# Designing a minibinder against an N-acetyltransferase domain-containing protein

Our target is an N-acetyltransferase domain-containing protein from Actinomycetes.

Target sequence: MSTTPQLAEITSANLEAAFAVRVRSDQEHLVESVEKSLAEAYVHPGVAWPRLVLDGDRAVGFLMAFLDIDWKGDGSGTDLRSGLWRLNIAADAQGRGYGRFAVESVAAEIRRRGGDRLFVTWHPGPDGPEPFYLGLGFRTTGETSGGQTVGVLELTG

Starting binder: NAFELTEESFGGDDLDEEEKILVKIALELLKRLVAKTGVDPDAVAALASTPEELIDAIAEEFEKHGEPFSLVEFAKMFGDHFASKHQ

Here is the predicted structure of the unmutated complex.
């Protein structure tokens, strides 16, 4: 029986399953672990939006969005950005469309909140995730952030 | 089995559900810190009486080893947020 993936909030009941979501060992330098991401969510309440990606009862991924951060850092509110902060797809679940589902789910939440853009940063280089994001329709903005490429997906249609 | 840090180390059944989640996050993060750096987990835990203090102690150790705890890119854009986490 096939199932459609779903997002779930992180709870005490699924926390251990969330910790078990690990990317391939050769990808660990590209994204922070679930446990570090959840600790970061603790210090950024209201901005961090962590979710477990489930396919049936199986935890296949983890995502964390950021919501309405003041990109300029000046309090003006003239450049509020939302986007994808973390995306971890379990090593044995990759290549099955769960990454696309995760991005589309974040996009839907941003739209629900009235936003029109989804930002992401990614490590540059041929072994990084750029082809994945470009294939989903992201474009680069020309900005860098901490040595990473800044990409954007327009959500209006 | 050797002595291991657990929820009981930080209050056990006296913790509410959010605190239990936070302790579990902190303990899993501590395992990762130990795996990456070889730091003595008991030395890090001795700096903390609460789950919040444990996360802070772990974050400080990550910083010492060149693995910043927060998003450095966002911290620079948020002004003093990154700098104010010095406690």
């Amino acid at each position: 029986m096939s199932t459609t993936p779903q997002l779930a909030e992180i709870t005490s009941a699924n926390l251990e399953a969330a910790f078990a979501v690990r990317v391939r060992s050769d990808q660990e330098h590209l994204v922070e672990s679930v446990e570090k991401s959840l600790a970061e969510a603790y210090v950024h309440p209201g901005v961090a939006w962590p979710r477990l990606v489930l396919d049936g009862d199986r935890a296949v991924g983890f995502l964390m969005a950021f919501l309405d951060i003041d990109w300029k850092g000046d309090g003006s509110g003239t450049d509020l950005r939302s986007g994808l902060w973390r995306l971890n797809i379990a090593a044995d679940a990759q290549g099955r469309g769960y990454g696309r589902f995760a991005v589309e789910s974040v996009a839907a939440e941003i739209r629900r909140r009235g936003g029109d853009r989804l930002f992401v940063t990614w490590h540059p280089g041929p072994d990084g995730p750029e082809p994945f994001y470009l294939g989903l329709g992201f474009r680069t903005t020309g900005e860098t952030s901490g040595g990473q490429t800044v990409g954007v997906l327009e959500l209006t249609g | 089995n050797a002595f291991e840090l657990t929820e009981e180390s930080f209050g056990g059944d006296d913790l509410d559900e959010e605190e239990k989640i936070l302790v579990k996050i902190a303990l899993e993060l501590l395992k990762r810190l130990v795996a990456k750096t070889g730091v003595d987990p008991d030395a890090v835990a001795a700096l903390a009486s609460t789950p919040e203090e444990l996360i802070d102690a772990i974050a400080e150790e990550f910083e010492k080893h060149g693995e910043p705890f927060s998003l450095v890119e966002f911290a620079k854009m948020f002004g003093d947020h990154f700098a104010s986490k010095h406690q």

Every structure and outcome here is a computed prediction, with no experiment to confirm it.

## Helices 1 and 4

Let's begin with two replacements in the binder, Lys24 to Tyr and Phe74 to Ile. Lys24, on helix 1, rests against target Leu15 and forms a salt bridge with Glu16. Phe74, on helix 4, touches target Phe66, Ile69 and Trp85. Introducing the pair is predicted to lower binding, so the starting design remains our baseline. The mutant has no reliable placement on the target, and we cannot tell which replacement is responsible.

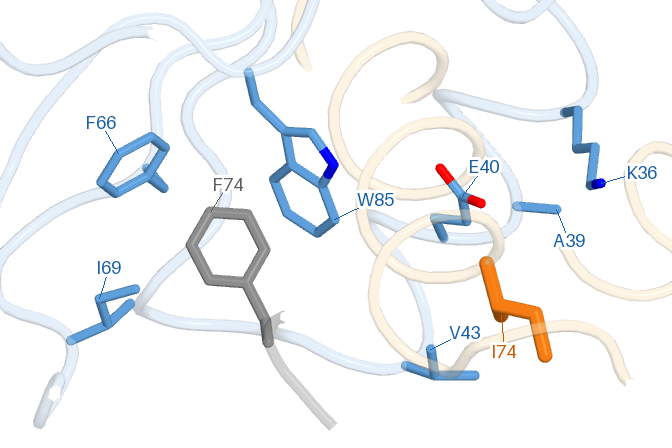
Phe74 to Ile on the baseline's pose, with the old side chain gray, the new one orange, and target residues including Phe66, Ile69 and Trp85 blue. In every panel, a dashed line is a polar contact in that particular model; only those that persist from model to model count as bonds in the text.

Now take Phe74 to Met alone, at that same hydrophobic patch. The bottom line: predicted binding is about the same, and the baseline stays. The binder shifts, and Met74 touches only target Trp85, which suggests that the ring is dispensable in this arrangement.

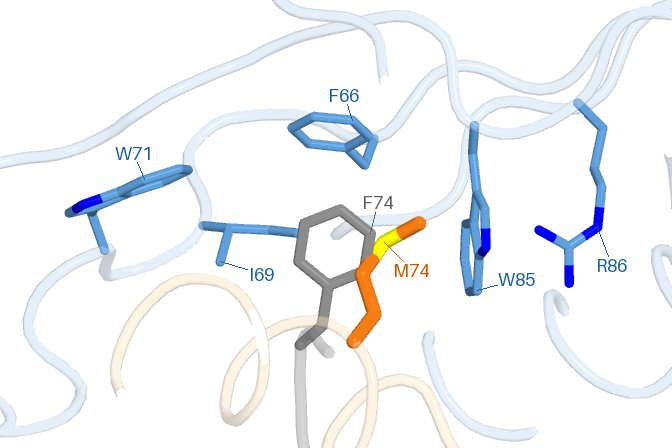
Phe74 to Met, with target Phe66, Ile69, Trp71, Trp85 and Arg86.

What about Lys24 to Asn, beside target Leu15 and Glu16? Per the model, it probably lowers affinity, so we leave it behind. No dependable pose emerges. Both asparagine and tyrosine give up a long, flexible chain with a positive tip, which may be what this spot favors.

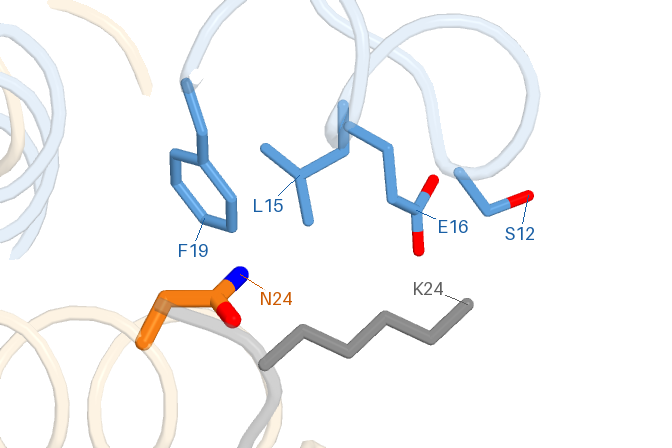
Lys24 to Asn on the baseline's pose, near target Ser12, Leu15, Glu16 and Phe19.

Next come Ile21 to Lys and Glu28 to Arg. Ile21 lies against target Thr11 and Ser12. Glu28 touches target Phe19 and pairs with Arg22, but also sits against the like-charged Glu35. The combination weakens predicted binding and is dropped. With the mutant's placement uncertain, we have no contacts to help us divide the blame.

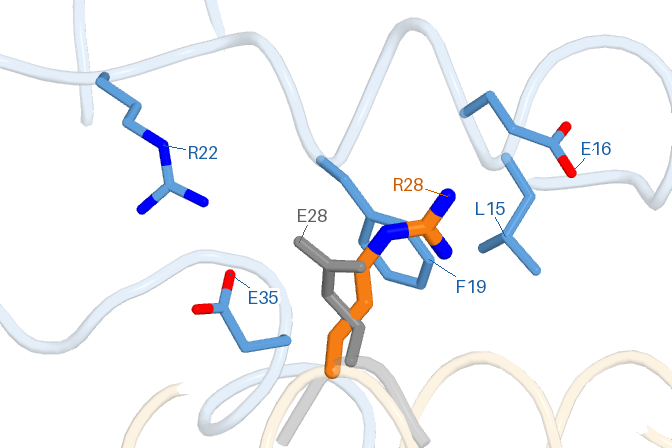
Glu28 to Arg on the baseline's pose, near target Phe19, Arg22 and Glu35.

Over on helix 4, we try Leu71 to Ile, where the leucine only grazes target Glu40. Introducing it is expected to leave binding essentially intact, and the baseline stands. Ile71 now meets target His44, apparently trading one minor contact for another.

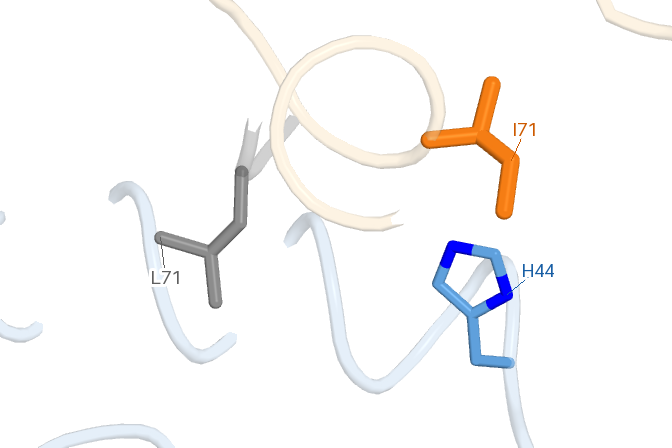
Leu71 to Ile beside target His44, with the old binder overlaid on the new pose.

Back on helix 1, consider Glu28 to Leu with Leu29 to Asp. Glu28 sits among target Phe19, Arg22 and Glu35, while Leu29 lies along target Glu35 and Lys36. The bottom line here is poorer predicted binding, and we keep neither. There is no trustworthy pose to inspect. Remember, though, that glutamate and lysine have hydrocarbon stems, which a leucine can cover and a short, charged aspartate probably cannot.

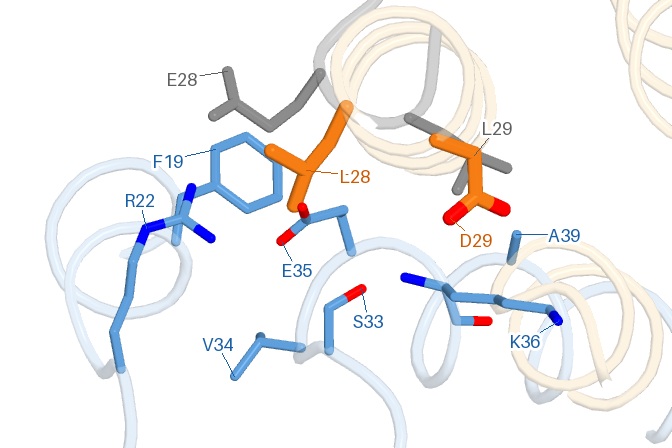
Glu28 to Leu and Leu29 to Asp on the baseline's pose, near target Phe19, Arg22, Glu35 and Lys36.

Here is Ile21 to Lys by itself, facing target Thr11 and Ser12. The model says it probably reduces affinity, so Ile21 stays. Again the binder finds no convincing placement, perhaps because this loop prefers nonpolar cover to a charge. Notice that the lysine alone could account for the earlier loss alongside Arg28.

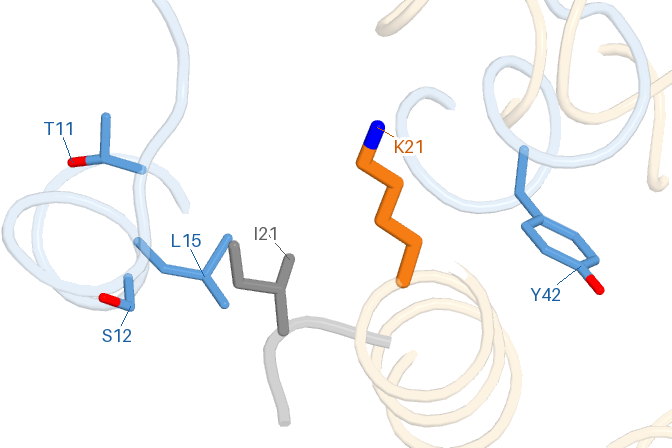
Ile21 to Lys on the baseline's pose, with target Thr11, Ser12, Leu15 and Tyr42.

## Helices 3 and 4

We move to helix 3 for Glu52 to Leu, where the glutamate leans on target Tyr42. The replacement leaves modelled binding roughly unchanged and is not kept. Leu52 makes no lasting contact, and binder Arg32 loses its hydrogen bond to target Ser33. Neither lost interaction seems to carry much weight.

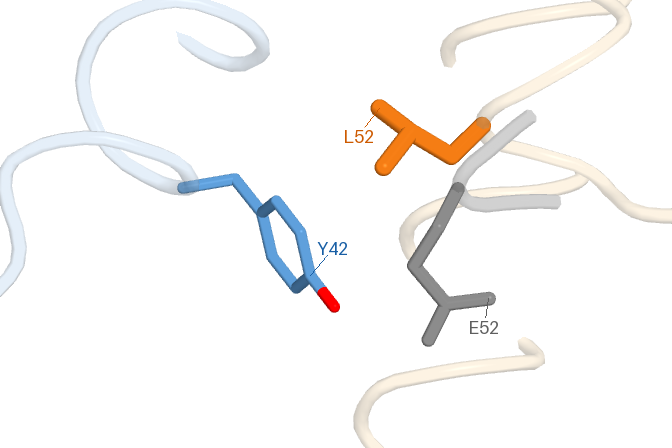
Glu52 to Leu beside target Tyr42.

Then comes Met77 to Gln, at a helix 4 position with no consistent target contact. Introducing it is predicted to leave binding about where it was, so we keep methionine. The pose moves, and Gln77 just brushes target Ser145, presumably too lightly to matter.

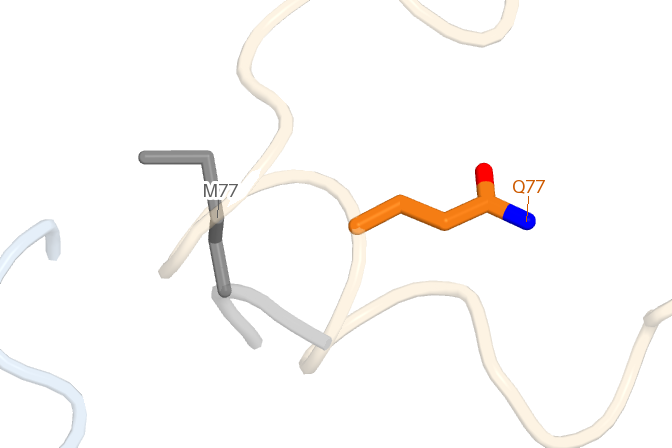
Met77 to Gln, with the old binder overlaid on the new pose and no target residue close enough to draw.

Now we combine Leu71 to Phe with Glu28 to Ala on helix 1. Leu71 skims target Glu40, and Glu28 meets target Phe19, Arg22 and Glu35. The bottom line: computed binding is largely unaffected, and the baseline holds. In a shifted pose, Ala28 retains only target Phe19, Phe71 grazes target Glu40 and Trp85, and binder Ser70 settles against that same Glu40. Losing an attraction and a repulsion together at position 28 may roughly cancel out.

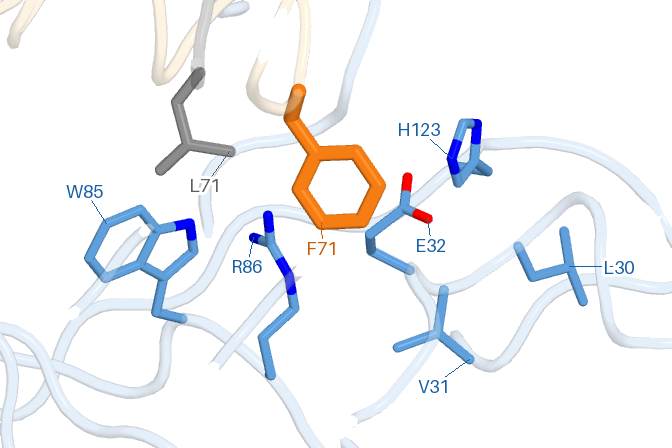
Leu71 to Phe, with target residues including Glu32, Trp85 and Arg86.

## Around the target's Glu35, Lys36 and Glu40

Our next mutant carries Leu29 to Lys and Lys85 to Met. Leu29 covers target Glu35 and Lys36, whereas Lys85 has no regular partner on the target. Per the model, the pair probably lowers affinity, and we set it aside. The pose is unresolved. Both mutants that put a charge at position 29 lose ground, hinting at a hydrophobic preference, although each includes another replacement.

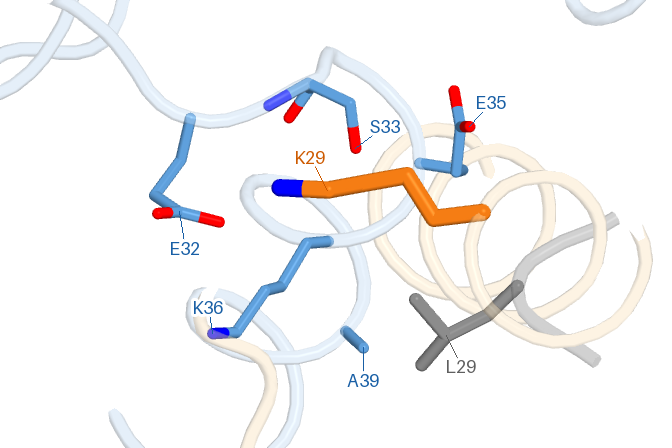
Leu29 to Lys on the baseline's pose, near target Glu35, Lys36 and Ala39.

Now take Glu28 to Arg with Ser70 to Phe. Glu28 touches target Phe19 between the opposite charges of Arg22 and Glu35, and Ser70 scarcely reaches target Glu40. This pair greatly strengthens predicted binding and becomes our baseline.

Arg28 keeps the contact with target Phe19 and forms a salt bridge with Glu35, though it sits near the positive Arg22. Phe70 lies across target Lys36 and Glu40. Charge pairing and broader packing plausibly both help, but we cannot credit either replacement alone.

The binder also shifts. Its Lys24 gains a hydrogen bond to the backbone of target Ser12, and its Glu67 pairs with target Lys36, although the binder's own Lys36 brings a like charge nearby. Meanwhile, binder Arg32, Glu52 and Phe69 let go of target Ser33, Tyr42 and Lys36, respectively.

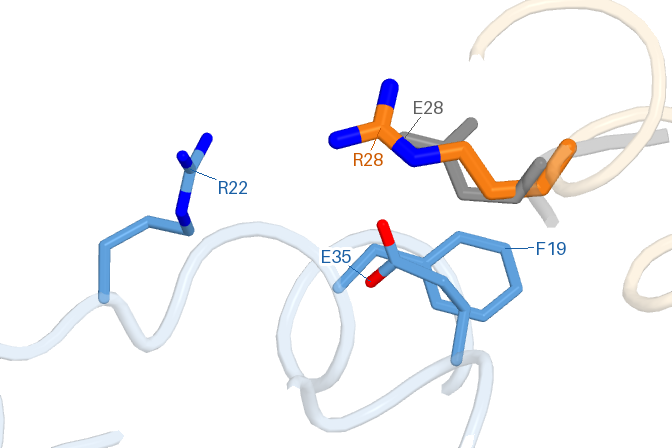
Glu28 to Arg, with target Phe19, Arg22 and Glu35.

From this baseline we try Phe70 to Leu and Phe74 to Ala. Phe70 covers target Lys36 and Glu40, and Phe74 now rests on target Ala39 and Tyr42. Introducing both is expected to lower binding, so the rings stay. The binder adopts a different pose, with Leu70 touching target Trp85 and making a backbone hydrogen bond to His44, while Ala74 holds no stable contact. The smaller side chains may offer too little surface to support the baseline's arrangement.

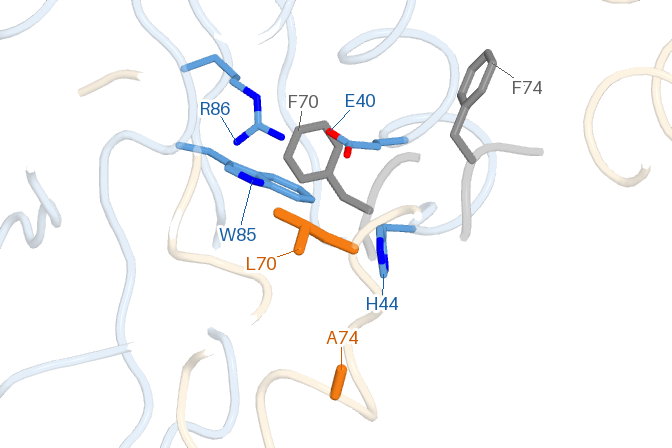
Phe70 to Leu and Phe74 to Ala near target Glu40, His44, Trp85 and Arg86, with the old binder overlaid on the new pose.

## Along helix 1

We return to the target's Thr11 and Ser12, the neighbors of binder Ile21, for Ile21 to Phe. The bottom line is improved predicted binding, and this mutant becomes the baseline. Phe21 keeps both neighbors and adds target Ile10 and Leu15. Binder Ile25 trades target Leu38 and Ala39 for Leu15, and the two Lys36 residues are no longer close. The larger ring probably reaches hydrophobic surface that isoleucine misses and that lysine suits poorly.

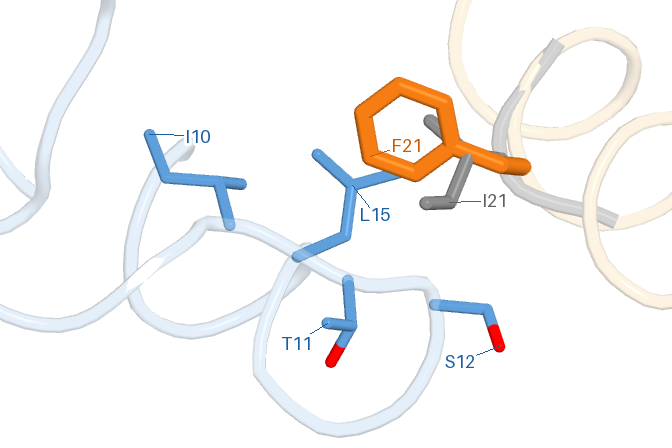
Ile21 to Phe, with target Ile10, Thr11, Ser12 and Leu15.

What about Leu33 to Phe on helix 1, with Glu60 to Lys on helix 3? Neither original residue touches the target consistently. Per the model, the pair probably lowers affinity, and we discard it. The new side chains also lack lasting contacts. Binder Ile25 regains target Leu38 and the two Lys36 residues approach again, but the contacts do not clearly explain the loss.

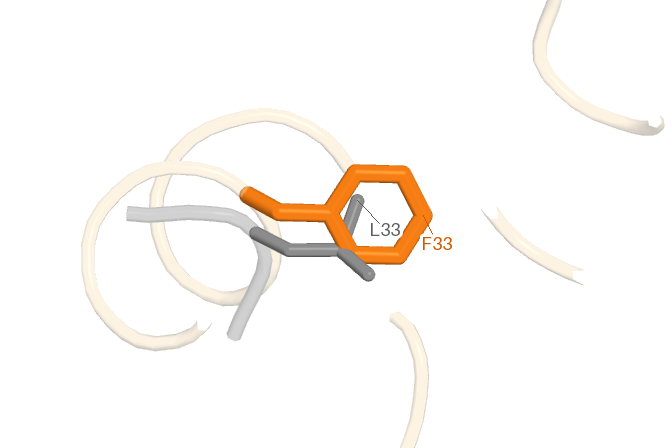
Leu33 to Phe, with no target residue near enough to draw.

## Along helix 4

Consider Met77 to Asp, remembering that the binder has moved: Met77 now lies against target Tyr42 and Val43. The replacement sharply weakens predicted binding, so methionine stays. The pose changes, and Asp77 has no steady partner. A carboxylate is probably costly to bury against those side chains. Glutamine is tolerated in the starting design, but there this position has no packing to lose.

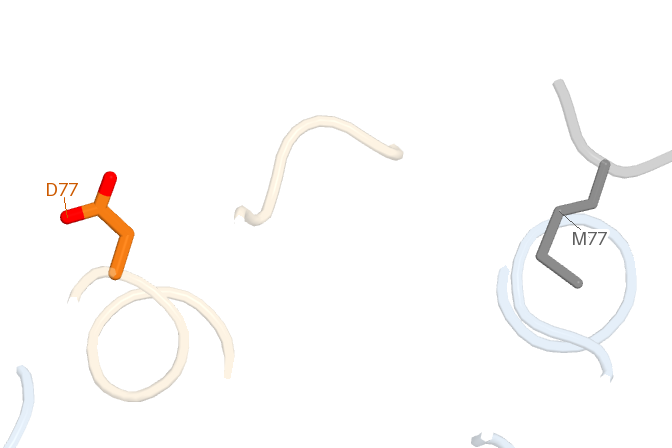
Met77 to Asp, with the old binder overlaid on the new pose and no target residue within drawing range.

Next are Phe70 to Val and Leu71 to Lys. Both original residues touch target Lys36, and Phe70 also covers target Glu40. Introducing the pair is predicted to lower binding severely, and the baseline stands. In a different pose, Val70 makes a backbone hydrogen bond to target His44, which Lys71 only brushes. Losing the ring, placing a positive charge near target Lys36, or both could explain this.

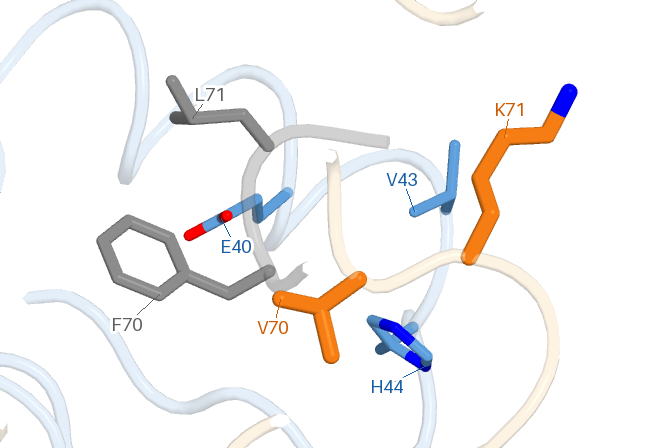
Phe70 to Val and Leu71 to Lys near target Glu40, Val43 and His44, with the old binder overlaid on the new pose.

## The whole interface

Our best design carries Ile21 to Phe, Glu28 to Arg and Ser70 to Phe. It is predicted to bind far better than the start, with a confidently modelled interface.

Final binder: NAFELTEESFGGDDLDEEEKFLVKIALRLLKRLVAKTGVDPDAVAALASTPEELIDAIAEEFEKHGEPFFLVEFAKMFGDHFASKHQ

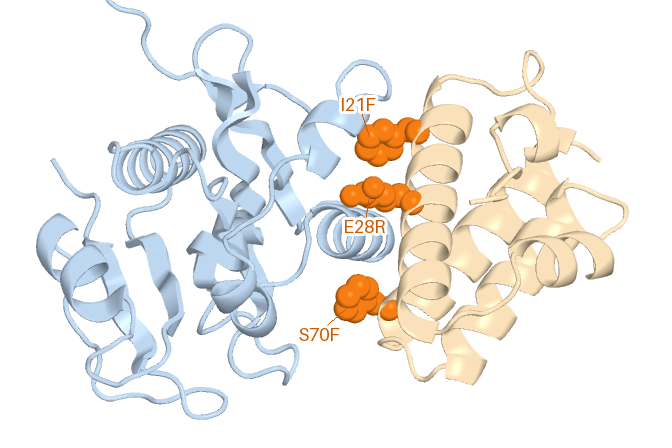
The final complex, with the target pale blue, the binder pale orange, and side chains that differ from the start as orange spheres.

So what does this target want? On binder helix 1, the predictions favor an aromatic ring at 21, against target Ile10, Thr11, Ser12 and Leu15, with lysine at 24 and hydrophobic residues at 25 and 29. Arginines at 28 and 32 pair with target Glu35, although the gain with Arg28 appears only alongside Phe70, and positions 25 and 32 go untested.

On helix 4, they favor a bulky, nonpolar face. Phe70 and Leu71 cover target Lys36, whose charge is met by binder Glu67, while Phe74 and Met77 cover target Ala39, Tyr42 and Val43.

They argue against lysine at 21, asparagine at 24 and especially aspartate at 77. From paired replacements, they also caution against a charge at 29 or 71, and against shrinking the rings at 70 and 74 once helix 4 sits in this pose.